# Nanobody design against a Bacillaceae PilZ domain-containing protein

A methionine on a β-strand, flanked by a leucine, a serine and a pair of glycines, marks this site on a PilZ domain-containing protein from Bacillaceae. The binder is a nanobody, numbered sequentially along its chain rather than by an antibody scheme. All structures and effects on binding described here are computed, not measured.

Target sequence: MGDEKNRLMWLGLYRTRHFVVGGMTILQVNGREVATGSTKVYMEELNMEKLRFISRVQIPEDSKVLLGLSFMVADQLLQFKANILGVQANVKKRRYTYLVEFIIENDSDRQSLLTFVNKIQLANKQKKLRSVTQIAVEVE

Starting nanobody: QVQLVESGGGLVQPGGRLRLSCAASGFTFSLADMQWYRQSPGTERELVAAILSGGDPIDYGDSVKGRFTISRDNAKTTVYLEMNSLKPEDTATYYCSALIRSKTYWGRGTQVTVSS

The starting design, the first incumbent, rests its framework Leu47 against target Met72 and Leu77, while CDR1 and CDR2 meet the target from Ala35 to Lys40.

## 1. I58V/D59L

This CDR2 pair is predicted to destabilize the complex. In the incumbent, Ile58 grazes target Val21, Gly22, Gly23, Ser70 and Met72, and Asp59 lies against Met72. The variant has no reliable pose, and the effects of shortening one side chain and removing the other's charge cannot be separated.

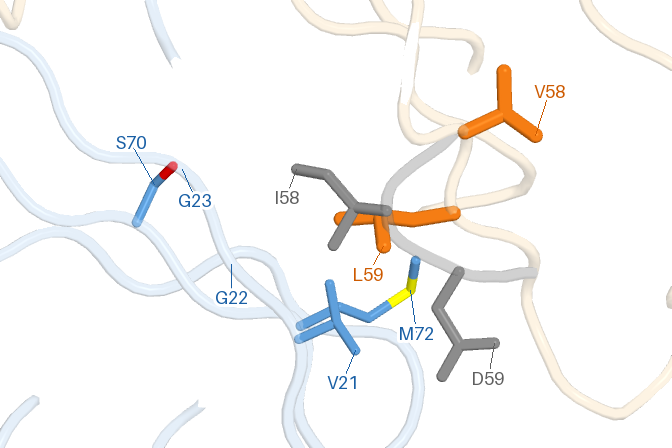
I58V/D59L near target Val21, Ser70 and Met72, with old side chains gray, new ones orange and target residues blue. Only one of the repeated predictions is pictured each time, with dashes for its possible hydrogen bonds; the text follows the consensus of the predictions, so the two can differ.

## 2. L52F

Phenylalanine at CDR2 position 52 is predicted to destabilize the complex. Leu52 fits against target Gly23, Thr39 and Lys40. The variant cannot be placed with confidence, perhaps because a rigid ring is too bulky here.

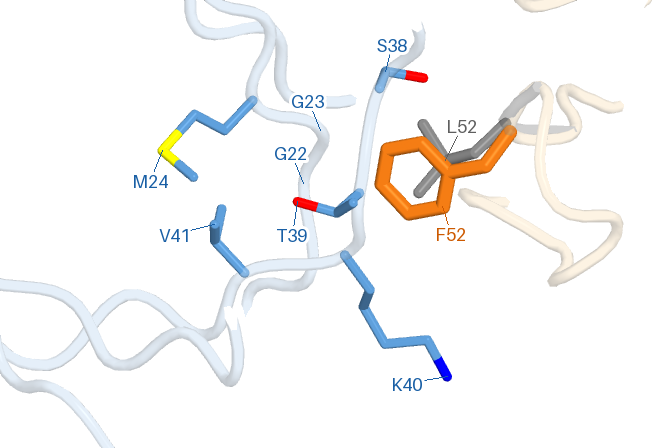
L52F overlaid on the incumbent's pose, beside target Gly23, Thr39 and Lys40.

## 3. S53G

The prediction for S53G, also in CDR2, is a less stable complex. Binder Ser53 hydrogen-bonds to target Ser38 through both backbone and side chain. Glycine lacks the hydroxyl, which may explain why no clear pose emerges.

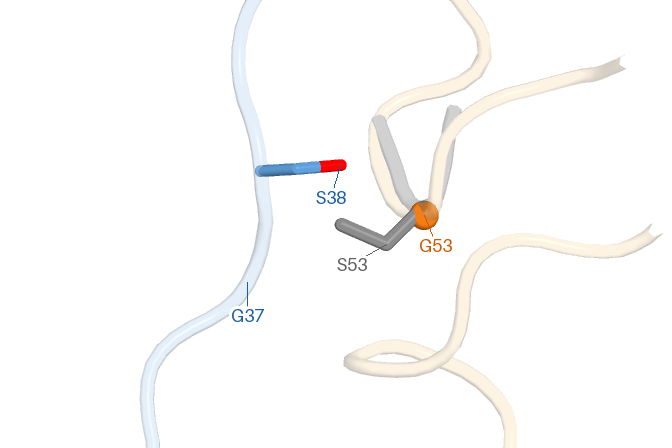
S53G overlaid on the incumbent's pose, next to target Gly37 and Ser38.

## 4. I58F

I58F is predicted to destabilize the complex. A ring could in principle extend isoleucine's faint contacts around target Ser70 and Met72, but the variant finds no dependable pose. Hydrophobic bulk alone seems insufficient.

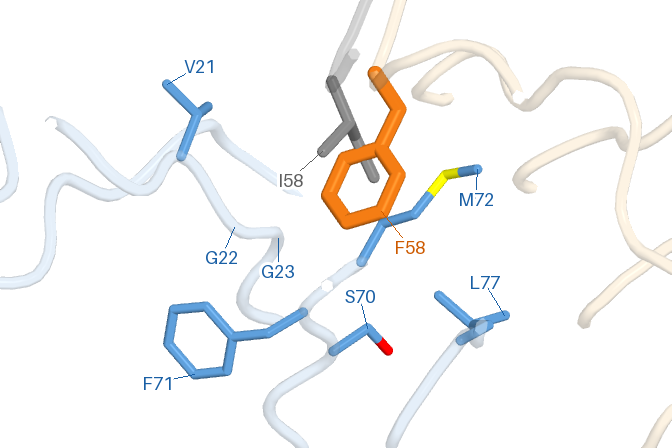
I58F with target Gly22, Ser70, Met72 and Leu77.

## 5. L31R/D33T

These CDR1 mutations leave predicted stability about the same, and the incumbent stays. Originally, Leu31 leans on target Ala35 and Thr36, and Asp33 hydrogen-bonds to target Ser38. The variant docks differently: the Arg31 backbone bonds to target Asn118, while Thr33 brushes Leu114 and Asn118. The tie therefore says little about what the original site tolerates.

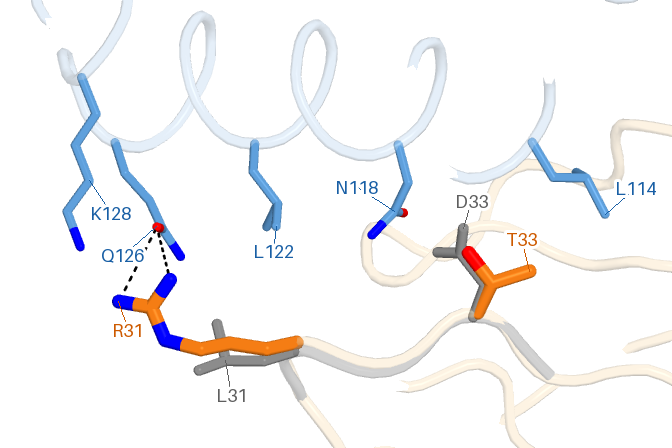
L31R/D33T near target Leu114 and Asn118, with the old binder superimposed on the new pose.

## 6. S53L

Leucine at position 53 is predicted to destabilize the complex. Its side chain cannot reproduce serine's hydrogen bond to the backbone of target Ser38, and the pose becomes uncertain. As with glycine, the missing hydroxyl is a plausible cause.

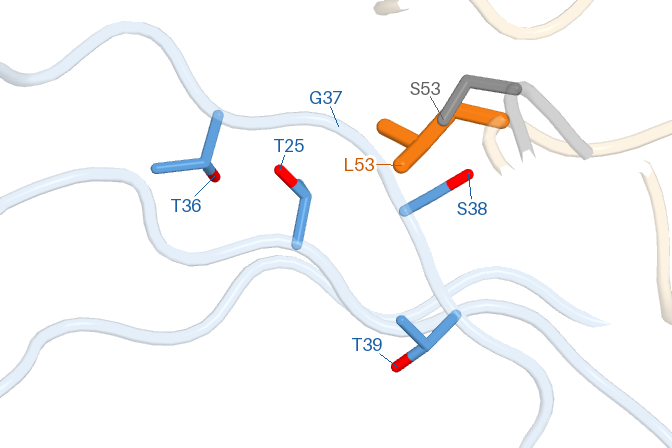
S53L overlaid on the incumbent's pose, near target Thr36, Gly37 and Ser38.

## 7. A50G/I58Y

Together, these CDR2 mutations are predicted to stabilize the complex greatly, and the variant becomes the incumbent. Where Ile58 only skimmed the surface, Tyr58 packs against target Gly22, Met72 and Leu77 and hydrogen-bonds to Ser70. Ala50 had no steady contact, and Gly50 just reaches Met72. Binder Asp59 shifts from target Met72 to Val21, and binder Leu52 loses target Thr39.

Tyrosine plausibly suits this patch by offering a ring to the nonpolar residues and a hydroxyl to the serine. Gly50 may make room for it, however, and I58F was made with Ala50 in place, so neither mutation earns the credit alone.

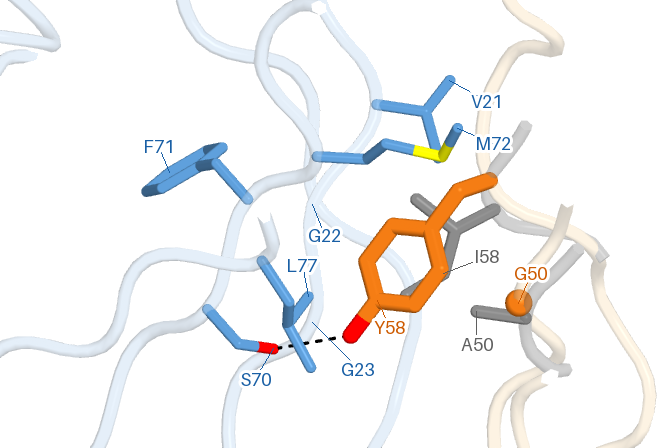
A50G/I58Y with target Gly22, Ser70, Met72 and Leu77.

## 8. L52F

On the new incumbent, L52F is predicted to destabilize the complex strongly. Phe52 keeps leucine's contacts with target Gly23 and Lys40 and adds Val21 and Gly22, while binder Leu31 gains target Gly37. But Tyr58 loses Gly22 and its bond to Ser70, and binder Gln35 leaves target Leu77. The ring appears to gain contacts at the expense of more valuable ones.

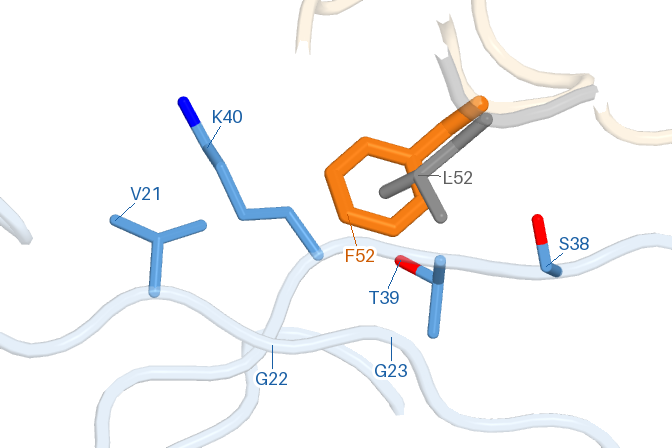
L52F with target Val21, Gly22, Gly23 and Lys40.

## 9. L52P

A large destabilization is predicted for L52P. Leu52 lies against target Gly23 and Lys40, whereas the proline variant has no trustworthy pose. Proline's shorter reach and constrained backbone could both disturb CDR2.

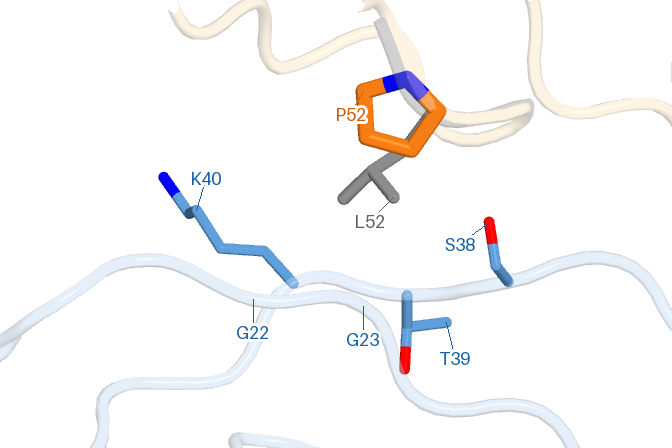
L52P overlaid on the incumbent's pose, near target Gly23 and Lys40.

## 10. L52T/L99F

This pairing of CDR2 and CDR3 mutations is predicted to destabilize the complex sharply. It replaces one leucine touching target Gly23 and Lys40 and another touching target Gln79. No convincing pose results, and either the small polar threonine or the larger phenylalanine could be responsible.

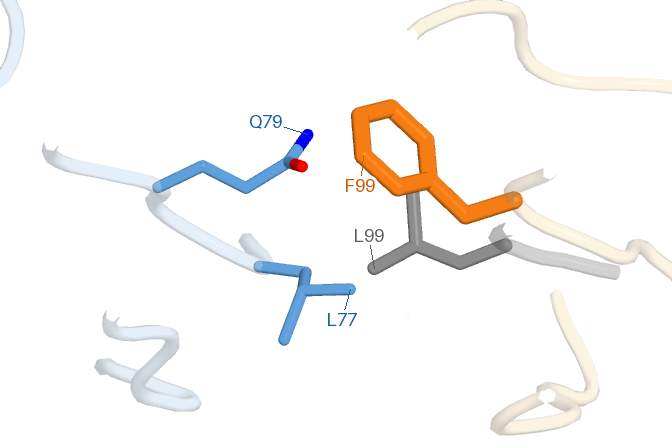
L99F overlaid on the incumbent's pose, beside target Leu77 and Gln79.

## 11. S102L

S102L, in CDR3, is predicted to stabilize the complex and is carried forward with A50G/I58Y. Serine made only glancing contact with target Leu27 and Gln79. Leucine settles against Leu27, Gly68 and Lys81, probably burying nonpolar surface that serine left open. Neighboring binder Arg101 also gains packing against Leu27, while binder Asp59 loses target Val21.

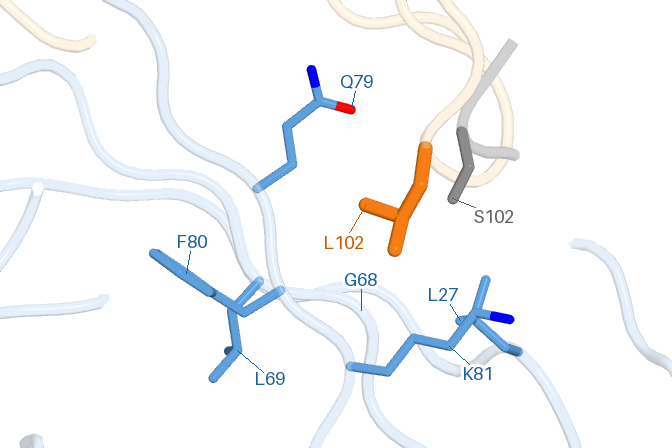
S102L with target Leu27, Gly68, Gln79 and Lys81.

## 12. Y58W/R101L

The complex is predicted to be much less stable with Y58W/R101L. In the incumbent, CDR3 Arg101 forms a salt bridge with target Glu33 and hydrogen-bonds to the backbones of Leu27 and Val34, which a leucine side chain cannot do. Tryptophan is larger than Tyr58 and has no hydroxyl to offer target Ser70. The variant cannot be reliably placed, and either loss may matter.

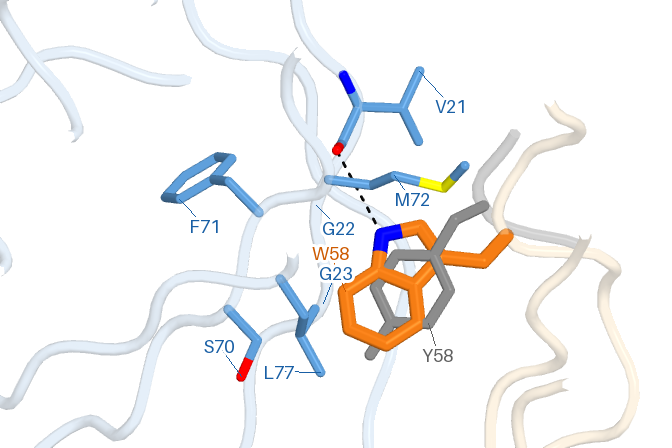
Y58W with target Gly22, Ser70, Met72 and Leu77.

## 13. S53R

Arginine at position 53 is predicted to destabilize the complex severely. Serine's hydrogen bond to the target Ser38 backbone gives way to an uncertain pose. Alongside glycine and leucine, this suggests a need for a short hydrogen-bonding side chain.

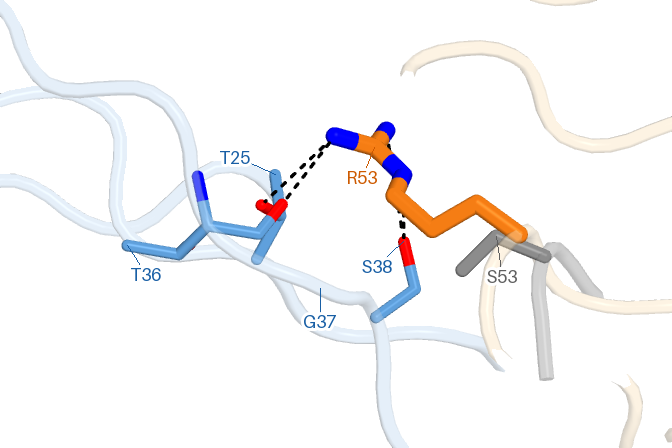
S53R with target Thr25, Thr36, Gly37 and Ser38.

## 14. D33H/L99Y

D33H/L99Y is predicted to destabilize the complex by a wide margin. Binder Asp33 bonds to target Ser38, and binder Leu99 rests on target Gln79. Rings may crowd either spot, but without a credible pose the contacts cannot settle the cause.

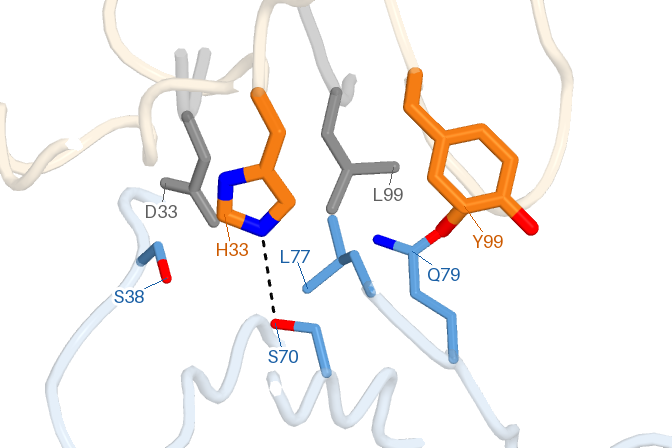
D33H/L99Y with target Ser38, Ser70, Leu77 and Gln79.

## 15. L102I

Isoleucine at position 102 is predicted to destabilize the complex. It retains leucine's contact with target Leu27 but loses Gly68 and Lys81. Since the two side chains are isomers, shape is the likely reason: branching next to the backbone leaves less bulk at the tip.

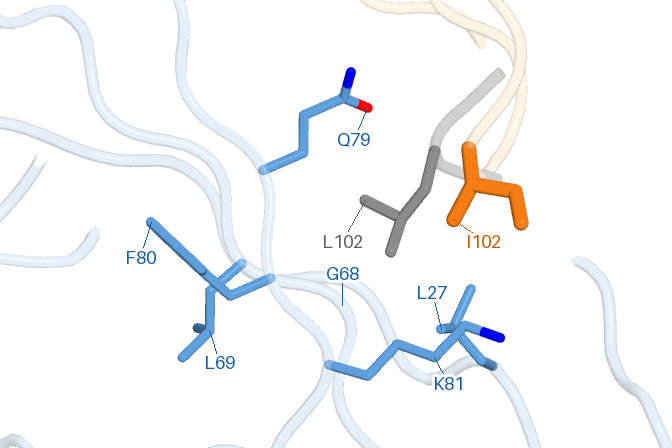
L102I with target Leu27, Gly68 and Lys81.

## 16. D33T/Y58D

A major loss of stability is predicted for D33T/Y58D. Threonine replaces the aspartate that bonds to target Ser38, while Asp58 substitutes a charge for the ring covering target Gly22, Met72 and Leu77. That nonpolar patch probably disfavors a carboxylate, though the pose is unresolved and neither mutation is isolated.

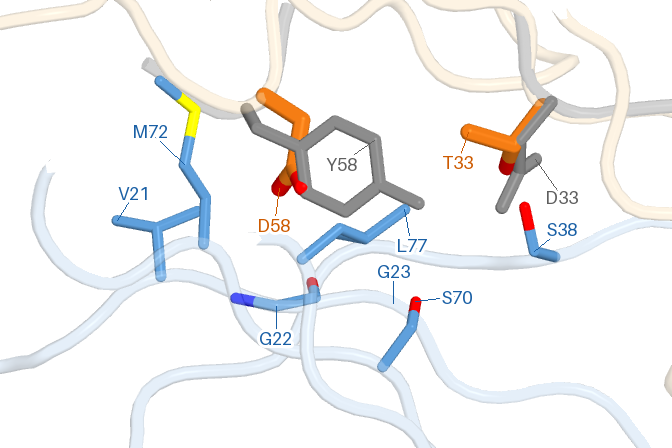
D33T/Y58D overlaid on the incumbent's pose, near target Ser38, Ser70, Met72 and Leu77.

## Final design

The best design is A50G/I58Y/S102L, predicted to form a far more stable complex than the starting nanobody, with a confidently modelled interface.

Final sequence: QVQLVESGGGLVQPGGRLRLSCAASGFTFSLADMQWYRQSPGTERELVAGILSGGDPYDYGDSVKGRFTISRDNAKTTVYLEMNSLKPEDTATYYCSALIRLKTYWGRGTQVTVSS

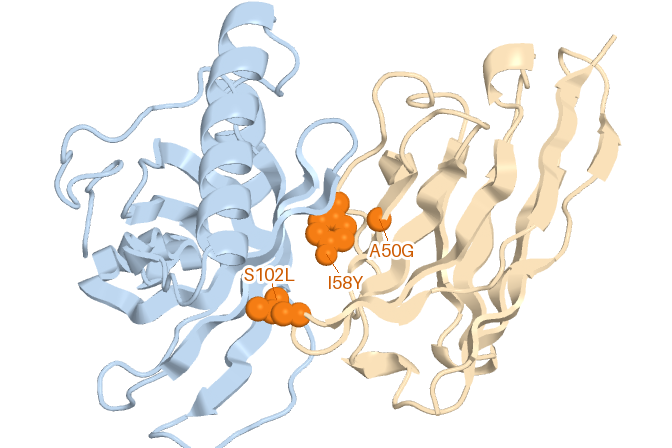
The whole final complex, with the target pale blue, the binder pale orange and the side chains changed by A50G/I58Y/S102L as orange spheres.

## What this target wants from a binder

The predictions favor tyrosine at binder position 58, accompanied by Gly50, to cover target Gly22, Met72 and Leu77 and hydrogen-bond to Ser70. They also favor leucine at 102 against target Leu27, Gly68 and Lys81, leucine at 52 against target Lys40, and serine at 53 for the backbone of target Ser38.

Binder Asp33, Leu99 and Arg101 engage target Ser38, Gln79 and Glu33 respectively and seem worth keeping, although they were changed only in pairs. Framework Leu47, never mutated, adds nonpolar packing and a backbone hydrogen bond with target Asp75.

The predictions argue against phenylalanine or proline at 52, losing the small polar side chain at 53, phenylalanine alone at 58, and isoleucine at 102. Added bulk is favored where it fills a loosely contacted patch and leaves neighboring hydrogen bonds intact.